Biochemist: The target is a bacterial response regulator, with this sequence: MKTILIISKLTKNVELMADFLQKQGYNTIKAYSYKDLDKILIDPHFDIAFLDIAGYDKNIWDYCKKLKLLNKPFYVLSSCNNPKIKEESLTRGAKGVIVKPIVIKEFLAIIQSLLR

The starting design is a 76-residue minibinder: MDEEIKKLMRDFGKRTLKAIRKDGLTKEFKRQHDNYFKDAQDYIASQVDDEEEKKKVKELMDKLYKEILEEVENEQ

Predicted structure:
Amino acid sequence: MKTILIISKLTKNVELMADFLQKQGYNTIKAYSYKDLDKILIDPHFDIAFLDIAGYDKNIWDYCKKLKLLNKPFYVLSSCNNPKIKEESLTRGAKGVIVKPIVIKEFLAIIQSLLR
Amino acid sequence: MDEEIKKLMRDFGKRTLKAIRKDGLTKEFKRQHDNYFKDAQDYIASQVDDEEEKKKVKELMDKLYKEILEEVENEQ
Repeated sequence: MKTILIISKLTKNVELMADFLQKQGYNTIKAYSYKDLDKILIDPHFDIAFLDIAGYDKNIWDYCKKLKLLNKPFYVLSSCNNPKIKEESLTRGAKGVIVKPIVIKEFLAIIQSLLR
Repeated sequence: MDEEIKKLMRDFGKRTLKAIRKDGLTKEFKRQHDNYFKDAQDYIASQVDDEEEKKKVKELMDKLYKEILEEVENEQ
């Protein structure tokens, strides 16, 4: 069973997303703070990650680099279509950027692509 | 109001309507969209420094989201 790390400050959305993914047959790990992330990344037991950057400071990009160095494929979630966010995400190793709101079928297709 | 801000609001509206029309608007999805809306509202408002303009942006976003929800409800 594949495990998905969800990183977001939006606790309500993380819970809804985790519930949905669990119904789809995935395990989920949730991270809200940098402290949560630091603990998870010491001994990472996940296959892919989704990083919602809303509410984090510029240090979030260092965590993207850590994910890349750990060979953990990830997507960035963004509140808007911002070329600077897309450019930074891809430079820091993201496989792509999803602009919210998410279309469910597209989200599931991205997960399957990342797990290949 | 800055054209870039107007574009951000239009893009949010288009993406929201697309997502709801494609996935439906169950009670669970409605809660998720409410959270996406709040997130987008805060982000777009943060691109404006003036507090009065920030309030206007939030009010326009409130109207936009309400209109989208009413549009979808009328289609059902």

How does it sit on the target?

Structural biologist: The structures are predicted, not measured, and each binding change reflects how a model rates that variant's interface.

Two binder helices lie against the target. From helix 1, Phe12 and Arg15 meet the target's Val99 to Pro101 stretch, Lys22 and Asp23 rest on its Val103, and Lys18 pairs with its Glu106. From helix 2, Tyr36 covers target Lys100, Pro101 and Ile102, Asp39 forms a salt bridge with that same lysine, and Tyr43 lies against target Ser79 and Cys80. Each step edits the binder and is compared with the parent, the best design up to that point.

Biochemist: What does Glu28→Lys do?

Structural biologist: Predicted binding is essentially unchanged, so the parent stays. The helix 2 glutamate only grazes target Leu16, and the lysine sits near another positive charge, target Lys23. Binder Ala19 gains contact with target Pro101 while binder Asp23 loses its packing against target Ile104, shifts that may offset each other.

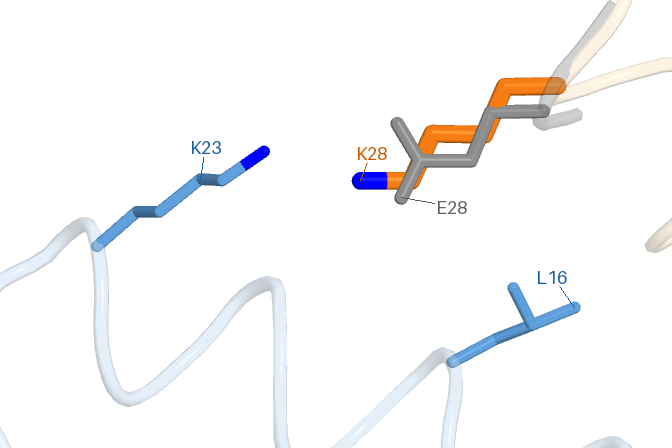
Glu28→Lys near target Leu16 and Lys23, with the old side chain gray, the new one orange and target residues blue. Here and below, any dashes link polar atoms that lie close in one sampled model; some don't hold up in repeat predictions, and the text doesn't count them.

Biochemist: And Asp23→Trp/Gln32→His/Asn35→Tyr?

Structural biologist: That scores below the parent and is dropped. In the parent, Asp23 hydrogen bonds to the backbone of target Ile104, Asn35 to target Asn13, and Gln32 hardly reaches the target. The variant cannot be placed reliably. Bulky rings may disrupt those polar contacts, but no single edit can be blamed.

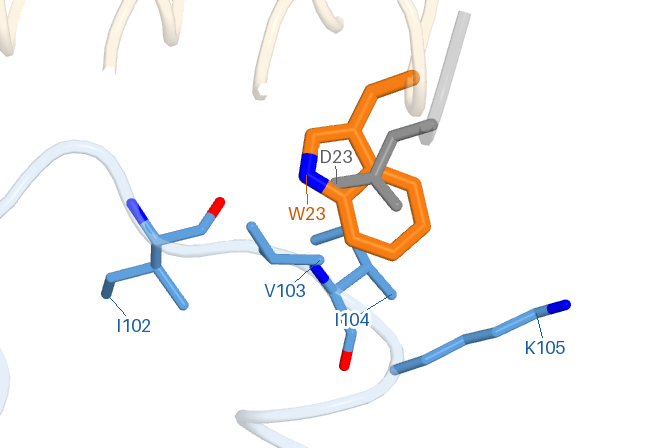
Asp23→Trp laid onto the parent's pose, with target Ile102, Val103, Ile104 and Lys105.

Biochemist: What about His33→Met?

Structural biologist: Computed binding goes down, and histidine stays. Its ring, on helix 2, rests against target Pro101. A flexible methionine may replace that flat, polar ring poorly, though the variant's binding geometry is too uncertain to tell.

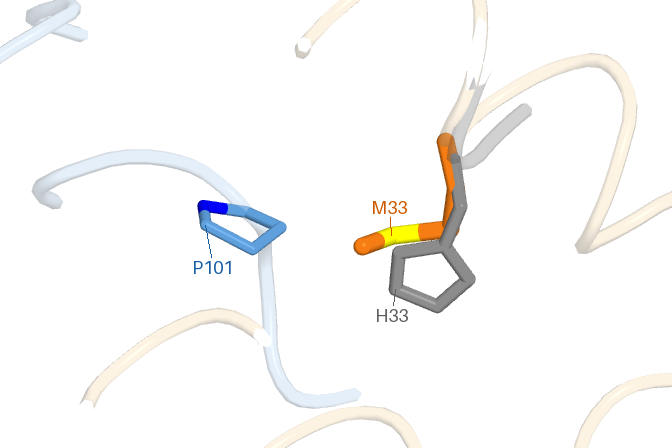
His33→Met beside target Pro101.

Biochemist: How does Ala40→Val fare?

Structural biologist: Predicted binding is improved, and this becomes the parent. The helix 2 alanine only brushes target Ser79, whereas valine reaches target Lys100, probably filling space beside the lysine's hydrocarbon stem. Elsewhere, binder Glu28 gains a salt bridge with target Lys23, while binder Leu8, His33 and Tyr43 lose contacts with target Cys80, Pro101 and Asn82, respectively. The benefit may therefore not be purely local.

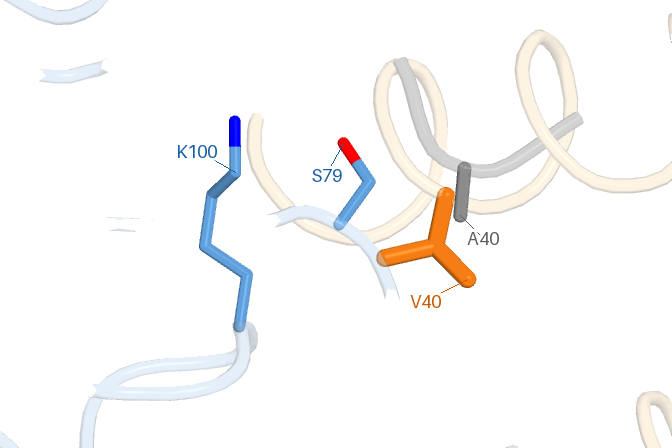
Ala40→Val with target Ser79 and Lys100.

Biochemist: What happens with Lys22→Val?

Structural biologist: Computed binding goes up sharply, and the edit is carried forward. In the parent, this helix 1 lysine touches target Val103, makes a backbone hydrogen bond to target Lys105 and pairs with target Glu106. Valine gives up the salt bridge but keeps the rest. Binder Ala19 now also meets target Val103, and binder His33 meets target Ile104. A compact nonpolar side chain seems to seat the binder better on this hydrophobic patch, and an exposed salt bridge is often worth little because water competes for both charges.

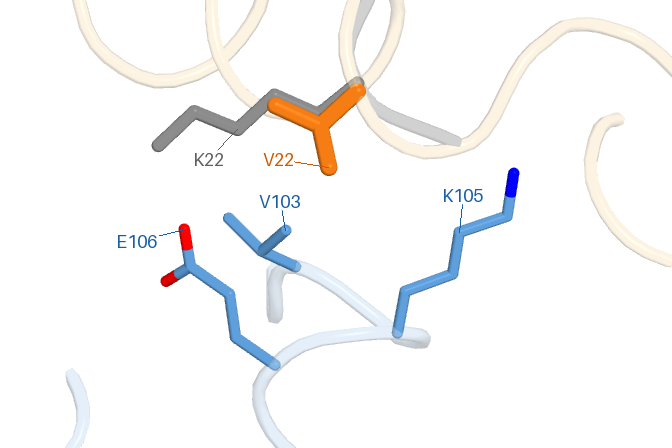
Lys22→Val with target Val103, Lys105 and Glu106.

Biochemist: And Val40→Leu?

Structural biologist: It scores far below the parent, so valine stays. Leucine lies against target Ser79 instead of Lys100. Helix 1 picks up contacts, but binder Glu28 loses its salt bridge and binder Phe29 leaves target Phe20 and Ile104. The longer side chain may lever the other end of helix 2 away.

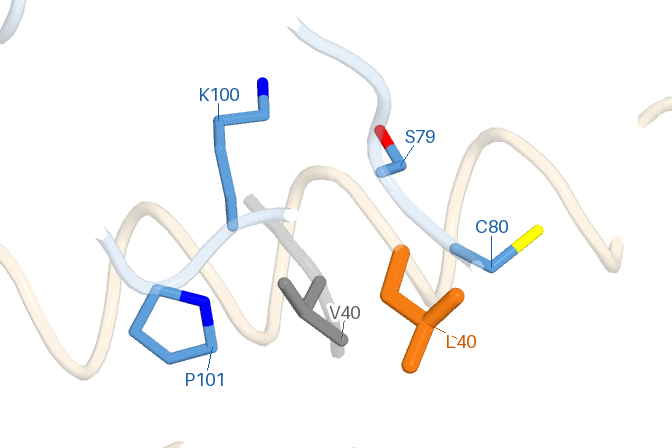
Val40→Leu among target Ser79, Cys80, Lys100 and Pro101.

Biochemist: What comes of Arg15→Glu/Thr16→Phe/Asn35→Val?

Structural biologist: Predicted binding is greatly reduced, and none of these is kept. The parent's Arg15 lies over target Val99 and Pro101 and hydrogen bonds to the backbone of target Lys100, while its Thr16 and Asn35 make only glancing contact. No dependable arrangement emerges for the variant. Glutamate cannot donate arginine's hydrogen bond, and phenylalanine might crowd target Pro101, but the three effects cannot be separated.

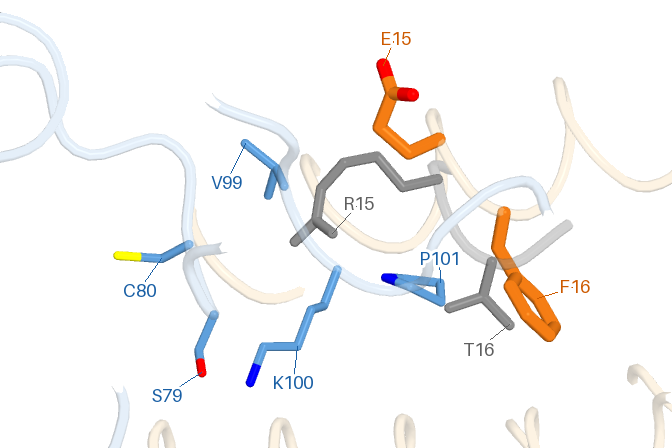
Arg15→Glu/Thr16→Phe laid onto the parent's pose, near target Val99, Lys100 and Pro101.

Biochemist: What about Asn35→Glu on its own?

Structural biologist: It is predicted to destabilize the complex strongly and is set aside. Asparagine skims target Lys12, Asn13 and Leu16. Glutamate actually touches more, lying against target Leu10, Lys12 and Asn13 and hydrogen bonding to the Asn13 backbone, although binder His33 loses target Ile104. These contacts do not readily explain so large a drop. Partly burying a charge is one possible cost.

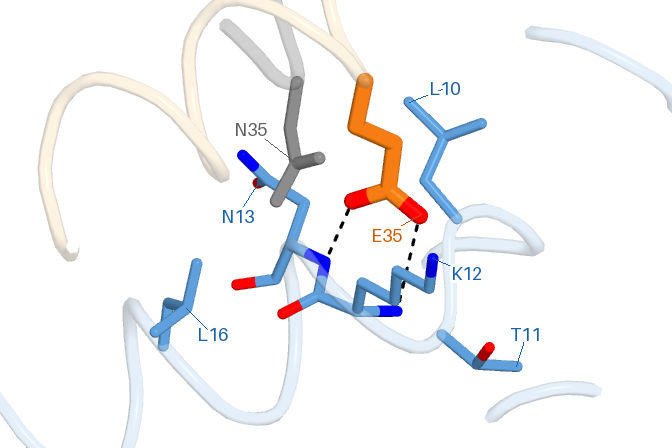
Asn35→Glu with target Leu10, Lys12, Asn13 and Leu16.

Biochemist: How does Glu28→Leu compare?

Structural biologist: Computed binding goes down steeply, so the parent stands. Its glutamate now lies against target Phe20 and pairs with target Lys23. Leucine keeps the ring contact but cannot pair with a charge. Binder Val22 also loses its backbone hydrogen bond, and binder His33 its contact with target Ile104, while binder Tyr36 gains one with target Asn13.

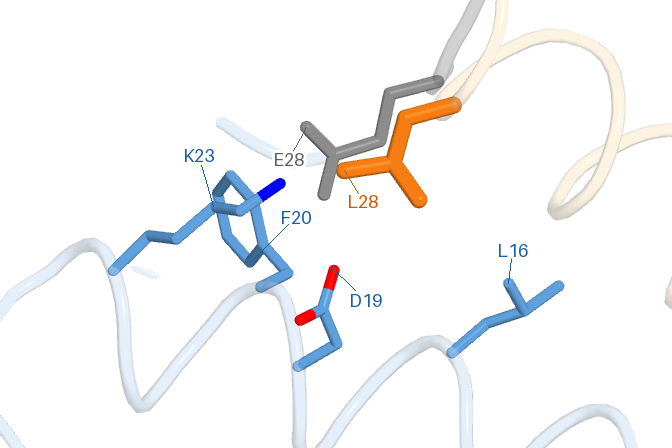
Glu28→Leu with target Leu16, Asp19, Phe20 and Lys23.

Biochemist: And Glu28→Val?

Structural biologist: This too scores far below the parent and is dropped. Valine holds no lasting contact with the target, giving up both Phe20 and Lys23. Both nonpolar edits suggest that this salt bridge matters. Lysine was probably tolerated earlier because the starting design had no such bridge to lose.

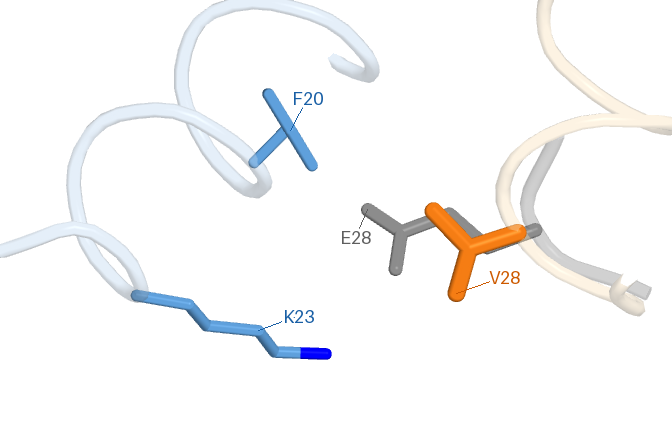
Glu28→Val with target Phe20 and Lys23.

Biochemist: What does Gln32→Leu do?

Structural biologist: It is predicted to stabilize the complex and gives the new parent. The helix 2 glutamine touches target Leu16 and Ile104, and leucine adds the target's Met17 and Phe20. These residues form a hydrophobic patch, which plausibly suits leucine better than a polar amide. Binder Tyr36 also reaches target Met17, binder Asn35 meets target Leu16, and binder Lys18 regains its salt bridge with target Glu106.

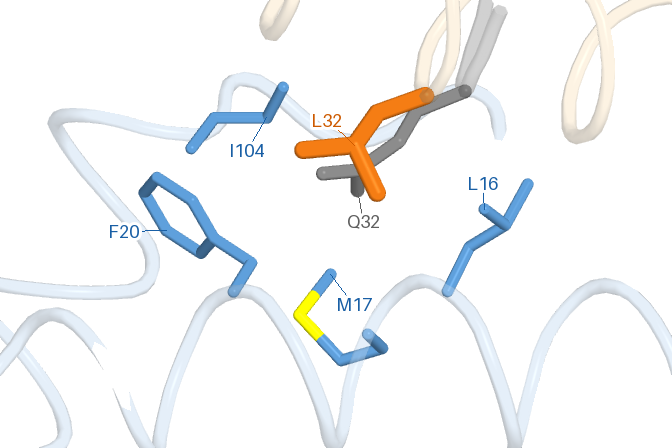
Gln32→Leu among target Leu16, Met17, Phe20 and Ile104.

Biochemist: And Tyr36→Leu?

Structural biologist: Predicted binding is much reduced, and the edit is discarded. The helix 2 tyrosine spans target Met17, Lys100, Pro101 and Ile102. Leucine has neither its reach nor a polar group, which might matter beside this loop, but the variant has no trustworthy placement to confirm that.

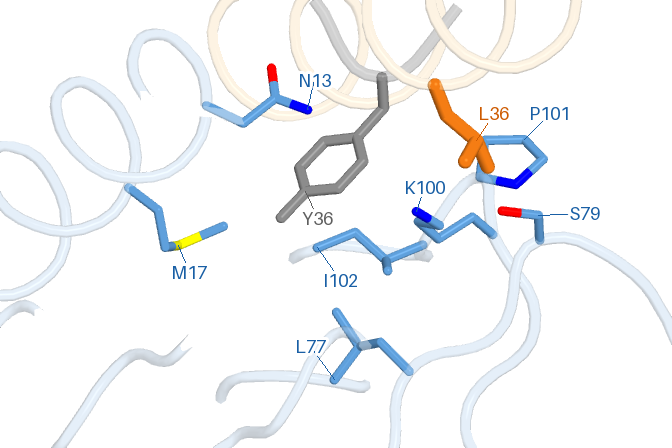
Tyr36→Leu laid onto the parent's pose, near target Met17, Lys100, Pro101 and Ile102.

Biochemist: What happens with Val40→Pro?

Structural biologist: Computed binding goes down a long way, so valine remains, resting on target Lys100 and Pro101. How the variant would sit is unclear. Proline lacks the backbone amide hydrogen that a helix uses, so it probably distorts helix 2.

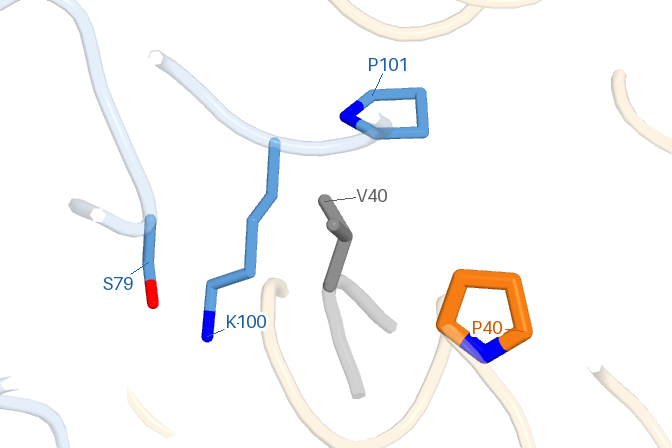
Val40→Pro laid onto the parent's pose, with target Ser79, Lys100 and Pro101.

Biochemist: How about Lys18→His?

Structural biologist: It scores about level with the parent, which is retained. The salt bridge from helix 1 to target Glu106 becomes a hydrogen bond to the same residue, apparently an adequate substitute.

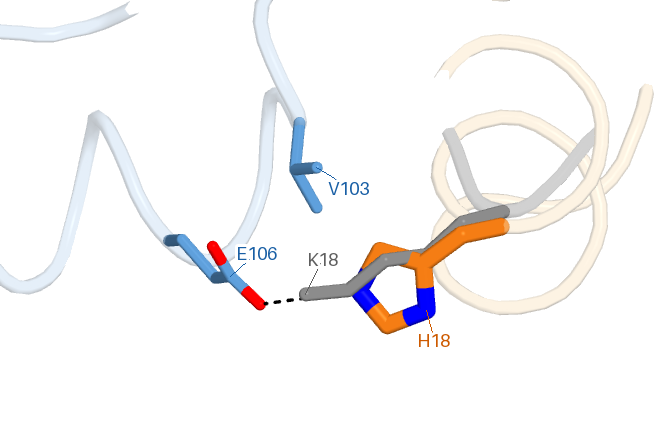
Lys18→His with target Val103 and Glu106.

Biochemist: What comes of Phe29→Ala/Asn35→Ala/Tyr36→Asp?

Structural biologist: The variant scores above the parent, and all three helix 2 edits are carried forward. Binder Phe29 lies against target Phe20, Ile104 and Lys105, whereas alanine just grazes Ile104. Position 35 trades contact with target Leu16 for a backbone hydrogen bond to target Asn13. Binder Asp36 gives up target Met17, stays against Lys100 and Pro101, and hydrogen bonds to the backbone of target Ile102, which leucine's side chain could not do.

Binder Asp39 also switches a hydrogen bond from target Asn13 to Ser79, while binder Arg15 and His33 lose some packing. Smaller side chains may let the helix settle into better polar contacts, but no one edit can be credited.

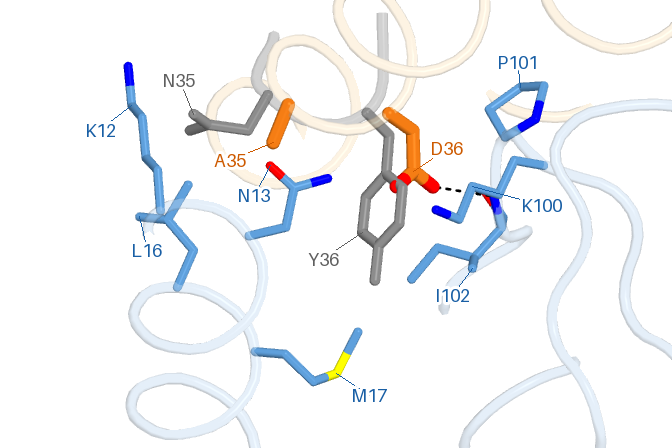
Asn35→Ala/Tyr36→Asp with target Asn13, Leu16, Met17, Lys100, Pro101 and Ile102.

Biochemist: And Lys18→Arg?

Structural biologist: Predicted binding is practically unchanged, and lysine stays. Arginine makes the same salt bridge with target Glu106, so its larger charged group seems to add nothing.

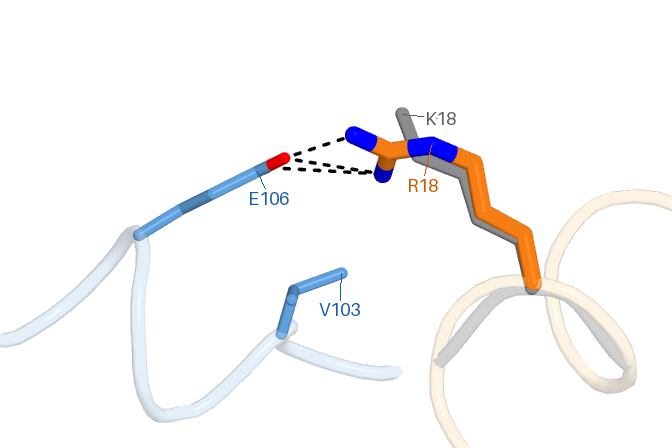
Lys18→Arg with target Val103 and Glu106.

Biochemist: What does Arg15→Tyr do?

Structural biologist: Computed binding holds about steady, so the parent is kept. Both side chains lie against target Val99. Tyrosine gives up the hydrogen bond to the target's Lys100 backbone and makes one to its Asn81, while binder Ala19 gains contact with target Pro101. It looks like an even trade.

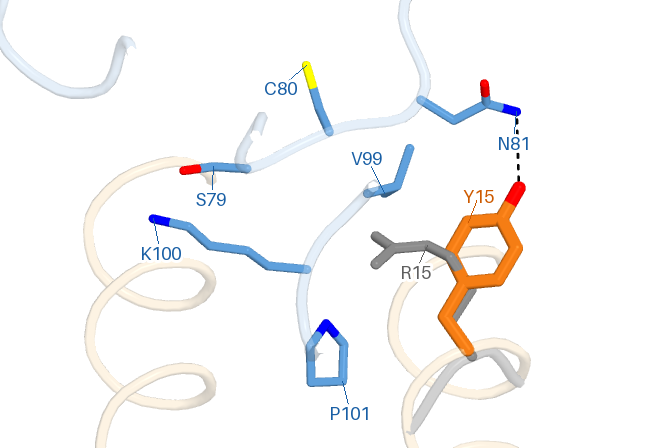
Arg15→Tyr with target Asn81, Val99, Lys100 and Pro101.

Biochemist: Which design is best overall?

Structural biologist: The one carrying Lys22→Val/Phe29→Ala/Gln32→Leu/Asn35→Ala/Tyr36→Asp/Ala40→Val. It scores far above the start, and its interface is predicted with confidence. Its sequence is: MDEEIKKLMRDFGKRTLKAIRVDGLTKEAKRLHDADFKDVQDYIASQVDDEEEKKKVKELMDKLYKEILEEVENEQ

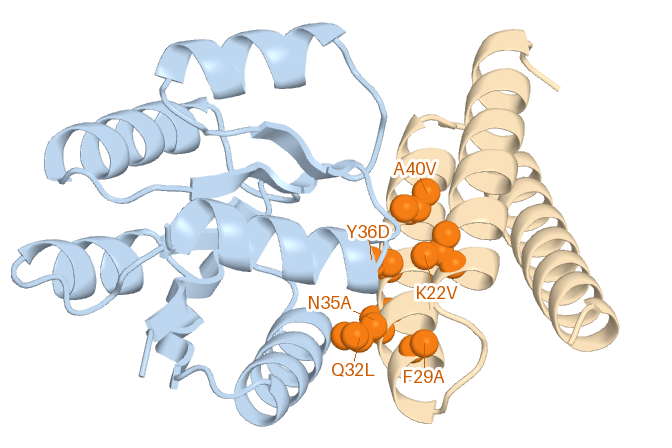
The final complex, with the target pale blue, the binder pale orange and side chains that differ from the start as orange spheres.

Biochemist: So what does this target want from a binder?

Structural biologist: The predictions favor nonpolar side chains of fitting size at three binder positions: Val22 on the target's Val103, Leu32 in its Leu16, Met17, Phe20 and Ile104 patch, and Val40 against its Lys100.

Around these, the favored design uses polar groups. Binder Arg15, Asp23, His33 and Asp36 hydrogen bond to the target backbone between Lys100 and Lys105, while binder Glu28 and Asp39 pair with target Lys23 and Lys100, respectively. Asp36 is supported only together with alanines at 29 and 35. Binder position 18 accepts lysine, arginine or histidine as a partner for target Glu106, and position 15 accepts tyrosine.

The predictions disfavor leucine or proline at binder position 40, nonpolar replacements for the paired Glu28, methionine at 33, glutamate at 35 and leucine at 36. Extra contact alone is a poor guide, since each side chain's size and polarity seem to need to match the surface it faces.